# A nanobody against a Paenibacillus Sm domain-containing protein

An isoleucine on one of the target's strands does double duty at this site: its backbone hydrogen-bonds to the starting nanobody's CDR3, and its side chain offers that loop a hydrophobic surface. The target is an Sm domain-containing protein from Paenibacillus, and the sequence may cover just one domain.

Target: MLDQQQSTQPTFDQNMFLNTLRKKRTKCTVITVNGVQIKGTIGAFDKYVIVLQDSFGKQHTLYKSALSTIIPEFPVDLHPSSASQ

Starting nanobody: QVQLQESGGGLVMTGGSLRLSCAVSGRISGNYLMAWFRQAPGKEREFVSGMRWSDGTTYSADSVKDRFTISRDKTKNTVYLQMNSLKPEDTAVYYCAAAYALLFSGRGHPAAFQYWGQGTQVTVSS

This is the structural model for those sequences.
């Protein structure tokens, strides 16, 4: 079962992080629970899956239940307050 | 660079408590994930508990979630693992680890972590 946040608040929402990565096309490394590393950008996601596009143009459909960690290539703002950040 | 140094390990009786400390040298900000792993003899390193530095959100393996609590002191740049109701099965070398990670499922794998301490031994006797 995926670790599902129950919060609908924009701050610290996992969907907000995923959408930020998708919009910015941030290069990421995805680590699975068994240690496999897949590099790419997030093309799409929903409640159950994330679609990662690698540098060769291939799509990887990954169940969130198989993920451990998503690591961006460069630091990304946590939850910028639009007014001050 | 982030450097990590564990302390607080030792010998404790079943049912006892210990608090481990992980002193962090270097800058942690933003989406750093701090975690404790442990490795018992003959076993692979396994995730124990983790915390996102920015907001304090915590995660724990099912085997310890009711007994171990991760916390932090931002002023001292230190992460703690409070271990209560210890069992012989908790005997292991405990490692502090850190990673810059935007999203974490709550199920850590050692491959995701870039920085590691040297470990501190916890031994729980019957």
């Amino acid at each position: 079962m995926l670790d599902q946040q129950q919060s609908t608040q924009p701050t610290f929402d996992q969907n907000m992080f995923l959408n930020t990565l998708r919009k910015k096309r941030t290069k990421c490394t995805v680590i699975t629970v068994n240690g496999v590393q897949i590099k790419g950008t997030i093309g799409a996601f929903d409640k159950y899956v994330i679609v990662l596009q690698d540098s060769f143009g291939k799509q990887h459909t990954l169940y969130k239940s198989a993920l451990s960690t998503i690591i961006p290539e460069f630091p990304v703002d946590l939850h910028p307050s639009s007014a001050s950040q | 660079q982030v450097q990590l140094q564990e302390s607080g390990g030792g010998l404790v009786m079943t049912g006892g408590s210990l608090r481990l400390s992980c002193a962090v040298s270097g800058r942690i900000s933003g989406n750093y994930l701090m975690a404790w792993f442990r490795q018992a003899p003959g076993k692979e390193r396994e995730f124990v508990s983790g915390m996102r530095w920015s907001d304090g959100t915590t995660y724990s393996a099912d085997s310890v979630k009711d007994r171990f609590t991760i916390s932090r002191d931002k002023t001292k740049n230190t992460v703690y693992l409070q271990m209560n109701s210890l069992k012989p099965e908790d005997t292991a070398v405990y490692y502090c680890a850190a990673a810059y990670a935007l999203l974490f499922s709550g199920r850590g794998h050692p491959a995701a972590f870039q920085y590691w301490g040297q470990g501190t031994q916890v031994t729980v006797s019957s």

All structures here are predicted, and each effect comes from comparing modelled interfaces rather than from measurement. Numbering runs sequentially along each chain, without an antibody scheme.

That isoleucine is the target's Ile70, met by the binder's Leu102 and Leu103. Further along CDR3, Ser105, Arg107 and His109 hydrogen-bond to the target's Ser68, while Tyr100 reaches the backbone of the target's Val76. Each round is compared with the baseline, the best design so far.

## Round 1: G108K+A112L

G108K+A112L, both in CDR3, is predicted to be strongly deleterious. In the baseline, Gly108 grazes the target's Ser68, and Ala112 rests against the target's Ile31 and Thr69. The variant cannot be placed reliably. Larger side chains may crowd this close approach, but either swap could be responsible.

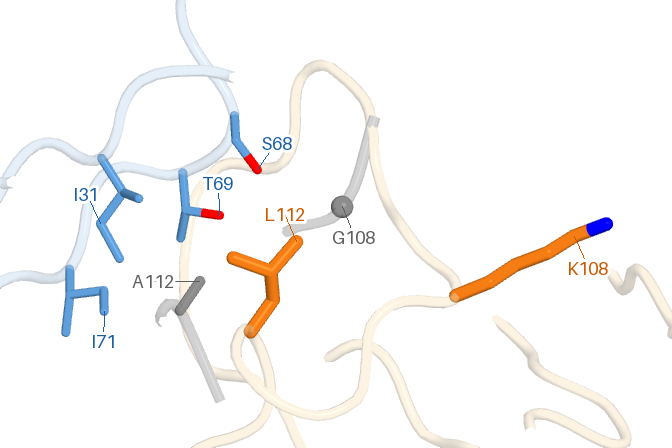
G108K+A112L near the target's Ile31, Ser68 and Thr69, with old side chains gray, new ones orange and target residues blue. Each close-up shows one of several predicted models, with close polar atoms joined by dashes; the text goes by what most predictions agree on, which may be fewer bonds.

## Round 2: S54M

S54M, in CDR2, is predicted to be neutral. Serine only brushes the target's Phe12, whereas methionine settles against it. A flexible, nonpolar side chain suits an aromatic ring, yet the contact brings no evident gain, and the baseline keeps serine.

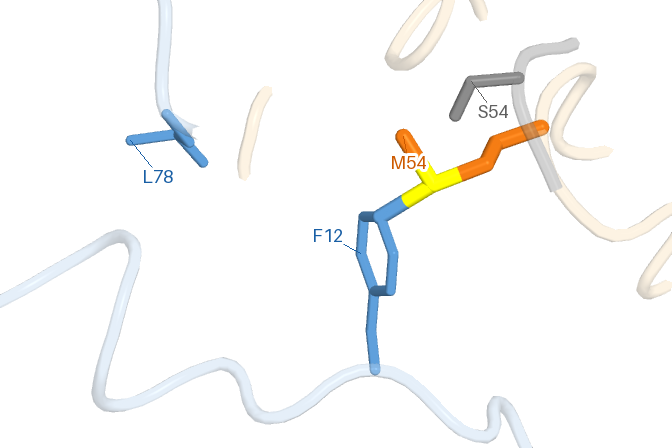
S54M with the target's Phe12 and Leu78.

## Round 3: Y100M+A101M

With Y100M+A101M in CDR3, the nanobody is predicted to bind worse. Tyr100 had lain against the target's Pro72 and Pro75 and hydrogen-bonded to the Val76 backbone, while Ala101 skimmed the Ile70 strand. No dependable pose emerges for the variant. Losing the ring and hydroxyl could explain this, as could extra bulk at 101.

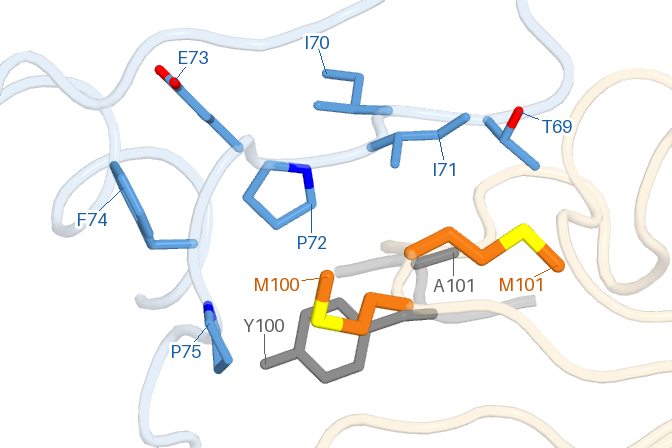
Y100M+A101M along the target's Thr69 to Pro75.

## Round 4: A112Y

The CDR3 swap A112Y is predicted to be very harmful. Alanine's methyl group fits against the target's Ile31 and Thr69, and with tyrosine there the binding pose becomes uncertain. Together with the leucine of round 1, this suggests that position 112 has little room to spare.

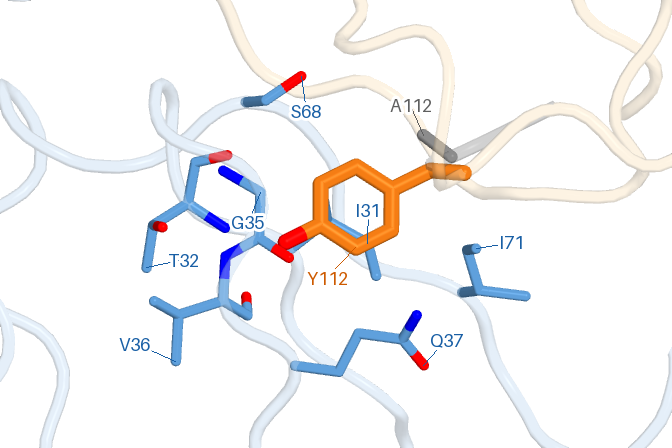
A112Y laid onto the earlier design's pose, near the target's Ile31, Gln37 and Ile71.

## Round 5: R107S

R107S, in CDR3, is predicted to be harmless, with no gain to carry forward. Serine gives up arginine's contact with the target's Val33 and its hydrogen bond to the Ser65 backbone, but keeps the main-chain bond to Ser68. The pose shifts, bringing the binder's Tyr100 onto the target's Phe17. At this stage the long, charged side chain seems dispensable.

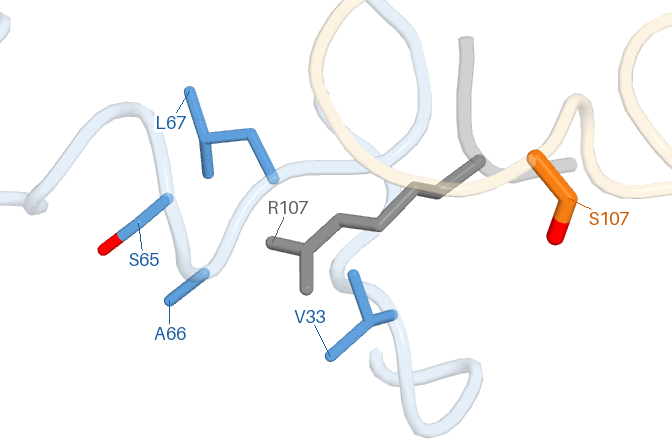
R107S with the target's Val33, Ser65 and Leu67.

## Round 6: N31Y+G106R

The predicted effect of N31Y+G106R is neutral. In CDR1, Asn31 hardly reaches the target, while tyrosine meets a hydrophobic patch formed by the target's Phe12, Phe17 and Leu78. Position 106 in CDR3 makes no lasting contact either way. As the pose moves, the binder's Leu102 trades the target's Leu21 and Pro72 for Phe12 and Gln14, so gains and losses may cancel. The baseline stands.

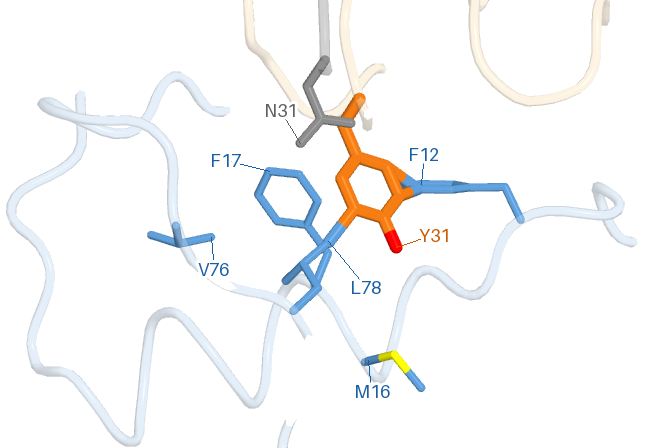
N31Y with the target's Phe12, Phe17 and Leu78.

## Round 7: D55S+A111I

D55S+A111I is predicted to be beneficial and becomes the baseline. In CDR3, Ala111 only skims the target's Ile31 and Gln37, whereas the longer, nonpolar isoleucine rests on both. In CDR2, Ser55 loses aspartate's faint touch on the target's Phe12, along with its charge. The pose also shifts, setting the binder's Leu102 against the target's Thr69 and Ile71. The isoleucine is the more visible explanation, but neither swap is tested alone.

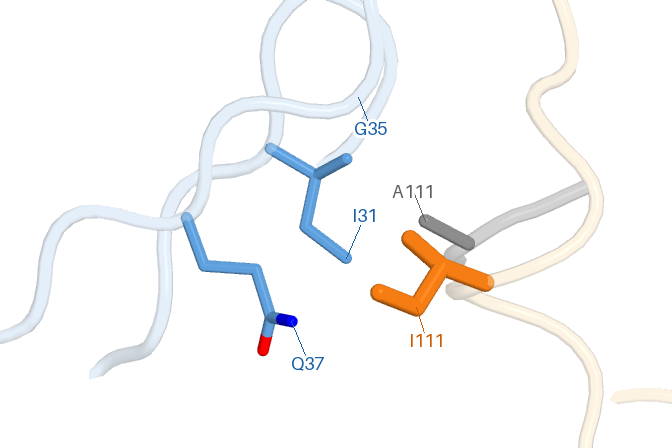
A111I with the target's Ile31, Gly35 and Gln37.

## Round 8: R52E+L103P

The R52E+L103P variant is predicted to bind far worse. Arg52 in CDR2 forms a salt bridge with the target's Asp13, which the like-charged glutamate cannot replace. Leu103 in CDR3 touches the target's Leu18 and shares a backbone hydrogen bond with Ile70. Proline, which has no amide hydrogen, keeps neither, and the pose moves. Either loss could contribute.

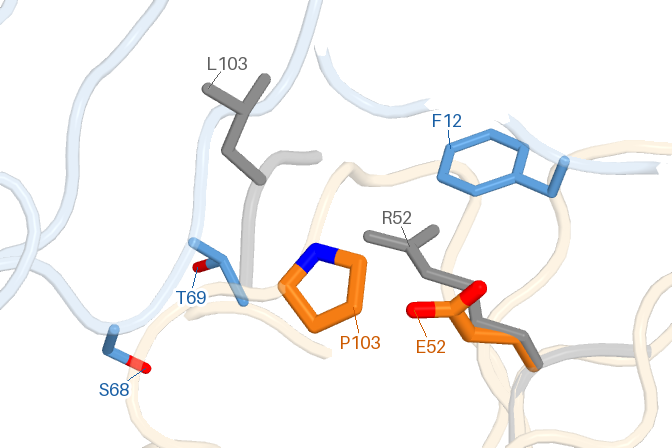
R52E+L103P with the target's Phe12, Ser68 and Thr69, the old binder laid onto the new pose.

## Round 9: L102F

L102F, in CDR3, is predicted to be strongly deleterious. Leucine sits on the target's Thr69 and Ile71; phenylalanine lies instead against Asp13, Gln14 and Phe17 and makes a backbone bond with Ile70. In this altered pose, the binder's Leu103 and Ser105 lose backbone bonds to the target's Ile70 and Ser68. The larger ring seems to be accommodated at the expense of the loop's pairing with the strand.

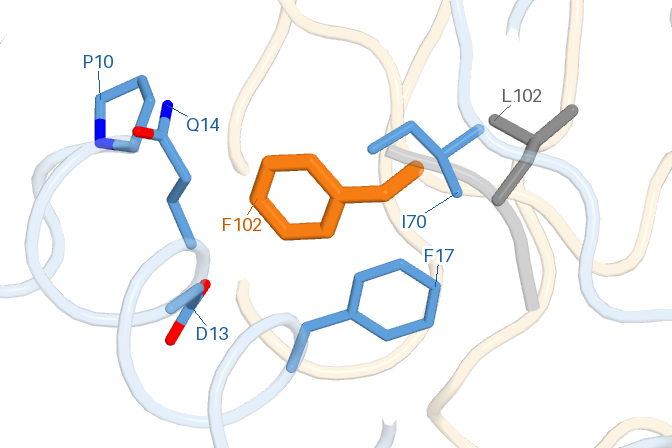
L102F with the target's Asp13, Gln14, Phe17 and Ile70, the old binder laid onto the new pose.

## Round 10: G30L+L102F

G30L+L102F is predicted to be very harmful. Position 30 in CDR1 has no stable contact as glycine or leucine. Phe102 again moves toward the target's Gln14 and Phe17, and the same backbone bonds disappear. The phenylalanine is enough to account for the result, with no sign of rescue by Leu30.

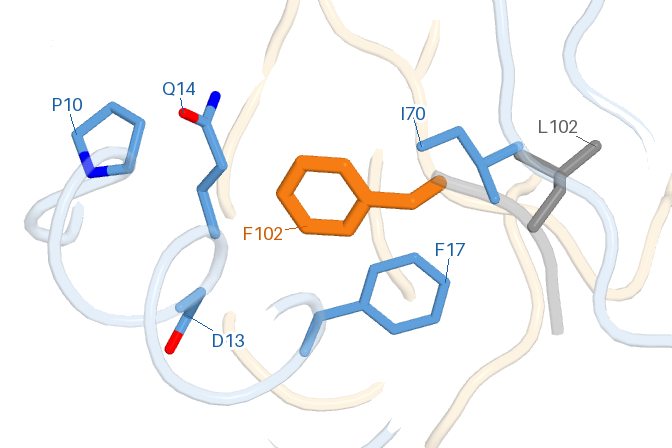
L102F with the target's Pro10, Gln14, Phe17 and Ile70, the old binder laid onto the new pose.

## Round 11: L103V

With L103V in CDR3, the nanobody is predicted to bind far better, and this becomes the baseline. Local contacts do not explain the gain: valine gives up leucine's contact with the target's Leu18 and its backbone bond to Ile70, and merely grazes Ser68 and Thr69. The whole pose changes, however, and the binder's Thr57 in CDR2 arrives on the target's Thr8, Pro10 and Asp13. The shorter, β-branched residue may let CDR3 settle in a way that also brings CDR2 into play.

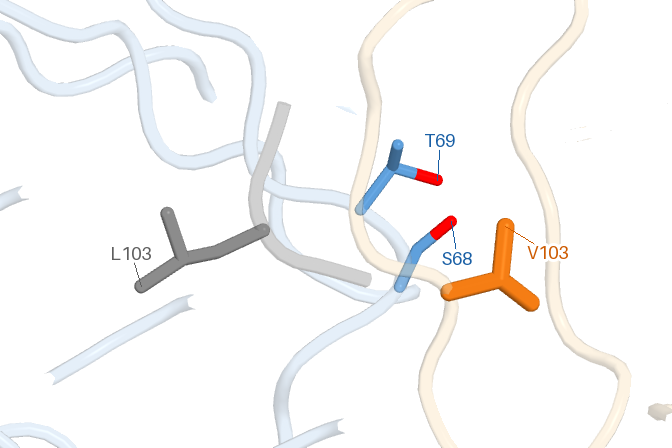
L103V with the target's Ser68 and Thr69, the old binder laid onto the new pose.

## Round 12: N31G+Y59F

N31G+Y59F is predicted to be helpful, and both swaps join the baseline. Position 31 in CDR1 has no persistent contact before or after. In CDR2, Phe59 keeps tyrosine's ring contacts with the target's Pro10 and Asp13 but drops the hydrogen bond to Asp13. Meanwhile, the binder's Tyr100 gains contacts with the target's Val76 and Leu78, including a hydrogen bond to the Val76 backbone. That may be the source of the benefit, though it cannot be assigned to either swap.

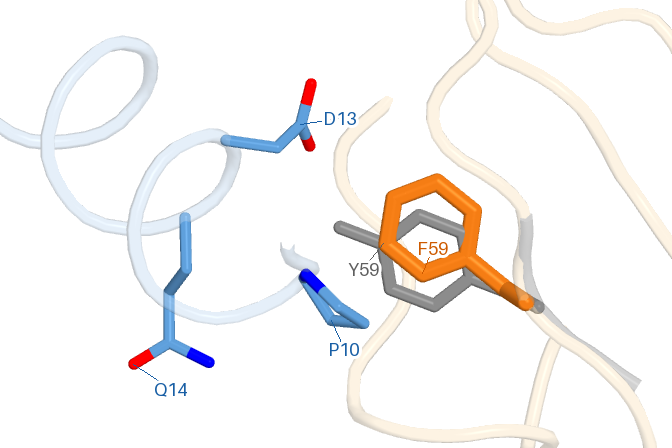
Y59F with the target's Pro10, Asp13 and Gln14.

## Round 13: R52Q+F104L

R52Q+F104L is predicted to be strongly deleterious. In CDR2, uncharged glutamine loses arginine's salt bridge to the target's Asp13 and most of its contact with Phe17. In CDR3, Phe104 fills a pocket lined by the target's Gln14, Ile50, Lys64, Leu67, Ser68 and Ile70. Leucine keeps the backbone bond to Ser68 but no longer reaches Ile50 or Lys64. The binder's Thr57 also loses contacts. Both the missing charge and the underfilled pocket are plausible causes.

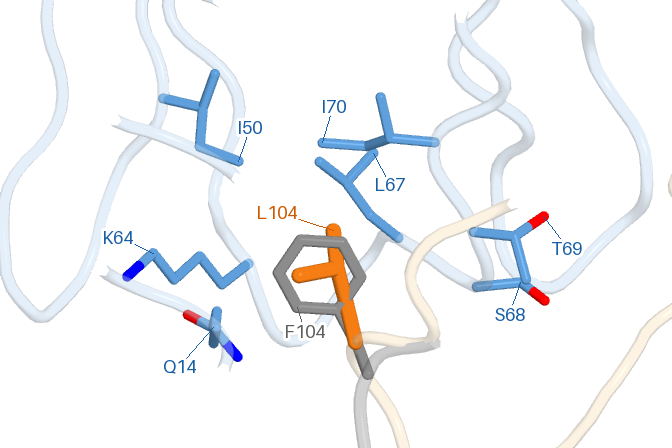
F104L among the target's Gln14, Ile50, Lys64, Leu67 and Ile70.

## Round 14: Y100F+G108P

The CDR3 pair Y100F+G108P is predicted to bind much worse. Phe100 retains the target's Pro72, Val76 and Leu78 and adds Phe17 and Pro75, but has no hydroxyl for the Val76 backbone. Pro108, like glycine, only brushes the target's Ser68 and Thr69, though it should stiffen the loop. The binder's Arg52 also loses its salt bridge. This round cannot separate the two swaps.

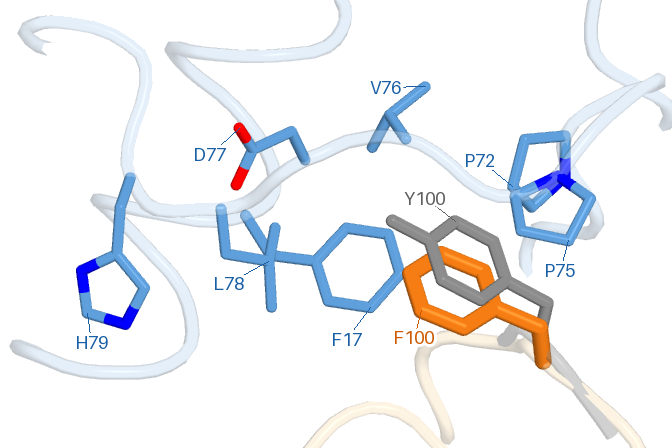
Y100F with the target's Phe17, Pro72, Val76 and Leu78.

## Round 15: G31W+S55G

G31W+S55G is predicted to be very harmful. Where Gly31 in CDR1 made no contact, tryptophan spreads over the target's Asp13, Met16, Phe17 and Leu78. Gly55 in CDR2 loses serine's light contacts near the target's N-terminus. The binder's Arg52 lets go of Asp13 and Phe17, so the indole may be displacing a more useful partner, although a more flexible CDR2 could also matter.

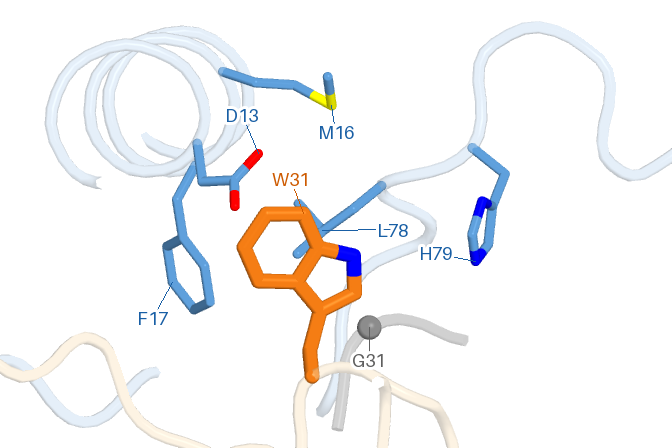
G31W with the target's Asp13, Met16, Phe17 and Leu78.

## Round 16: R52Q+Y100F

For R52Q+Y100F, the predicted effect is strongly deleterious. Gln52 holds neither the target's Asp13 nor Phe17, and Phe100 loses the bond to the Val76 backbone and the contact with Leu78. The pose shifts, and the binder's Thr57 leaves the target's Thr8, Pro10 and Asp13. With a polar link removed from both CDR2 and CDR3, their separate costs are unclear.

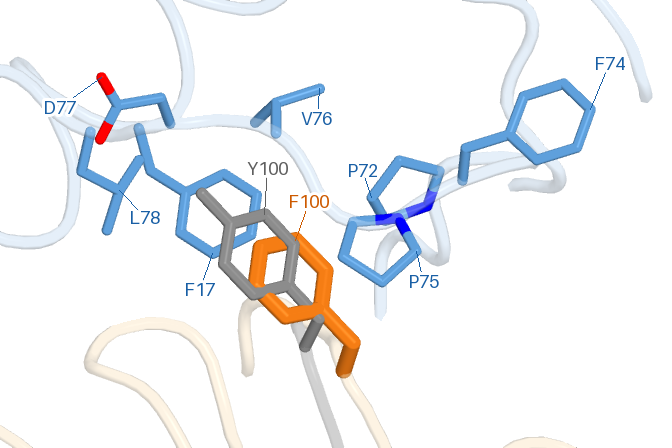
Y100F with the target's Phe17, Pro72, Pro75 and Val76.

## Round 17: Y100F+F104L

The nanobody carrying Y100F+F104L is predicted to bind far worse. In CDR3, Phe100 again lacks the hydrogen bond to the target's Val76, and the smaller Leu104 falls short of the target's Ile50 and Lys64. The pose moves and the binder's Arg52 loses its salt bridge, suggesting that changes in CDR3 can unsettle CDR2.

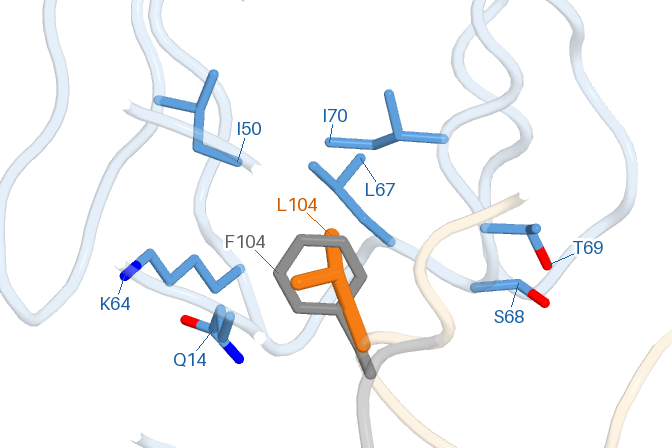
F104L with the target's Ile50, Lys64, Ser68 and Ile70.

## Round 18: Y100F+V103I

Y100F+V103I, both in CDR3, is predicted to be very harmful. Isoleucine is β-branched like valine and makes the same glancing contacts with the target's Ser68 and Thr69. Phe100 once more trades the Val76 hydrogen bond for nonpolar contacts, and the binder's Thr57 loses the target's Pro10. The contacts point more to position 100 than to 103.

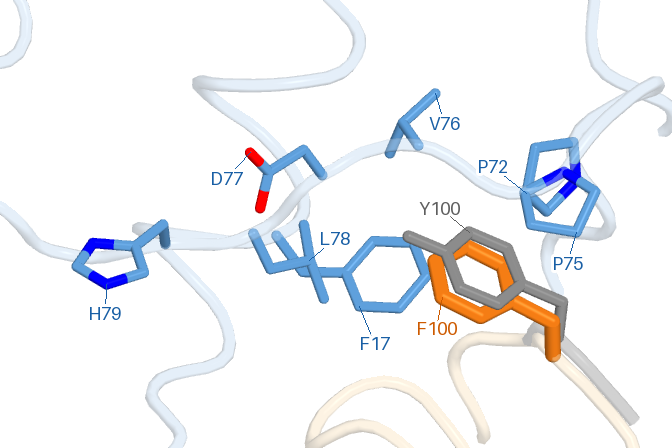
Y100F with the target's Pro72, Pro75, Val76 and Leu78.

## Round 19: Y100F

Y100F alone is predicted to be strongly deleterious. Removing just the hydroxyl costs the bond to the target's Val76 backbone, and added contacts with Phe17 and Pro75 do not compensate. The binder's Arg52 and Thr57 also lose their hold on the target's Asp13, so the hydroxyl may help position the whole nanobody. This swap could account for rounds 14, 16, 17 and 18 by itself, leaving the effects of its partners there unresolved.

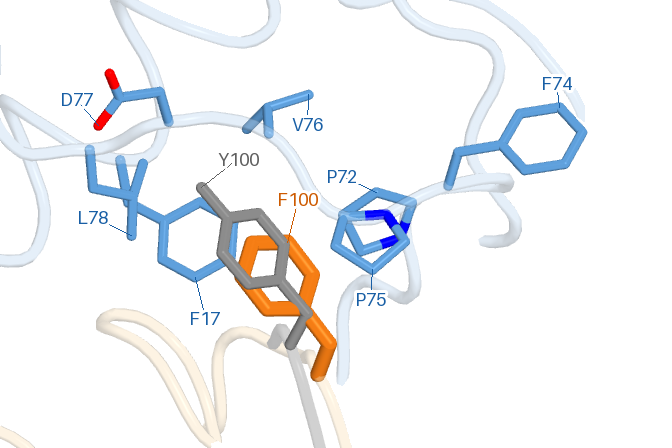
Y100F with the target's Phe17, Pro75, Val76 and Leu78.

## The resulting design

The best design is the round 12 baseline, carrying N31G+D55S+Y59F+L103V+A111I. It has a confidently modelled interface and is predicted to bind far better than the starting nanobody.

Final nanobody: QVQLQESGGGLVMTGGSLRLSCAVSGRISGGYLMAWFRQAPGKEREFVSGMRWSSGTTFSADSVKDRFTISRDKTKNTVYLQMNSLKPEDTAVYYCAAAYALVFSGRGHPIAFQYWGQGTQVTVSS

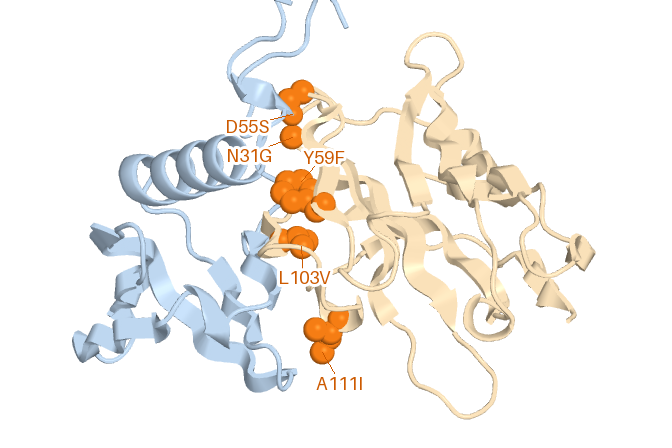
The whole final complex, with the target pale blue, the binder pale orange and side chains that differ from the start as orange spheres.

## What this target wants

The predictions favor a CDR3 that hydrogen-bonds along the target's Ser68 to Ile70, here through Leu102, Phe104, Arg107 and His109. The best-supported side chains, each tested by a single swap, are tyrosine at 100, with its hydroxyl available to the target's Val76 backbone, leucine over phenylalanine at 102, valine over leucine at 103, and a small residue at 112.

Paired swaps give weaker support to a pocket-filling phenylalanine at 104, an isoleucine at 111 against the target's Ile31, and an arginine at 52 opposite the target's Asp13. Beside that salt bridge, the binder's Thr57 and Phe59 cover the target's helix around Pro10.

The predictions argue against bulk at 102 or 112, losing the hydroxyl at 100 and, less certainly, removing the positive charge at 52. Extra hydrophobic contact from binder positions 31 or 54 brings no predicted gain in the variants tried. The favored design keeps CDR3 paired with the strand while CDR2 holds the N-terminal helix.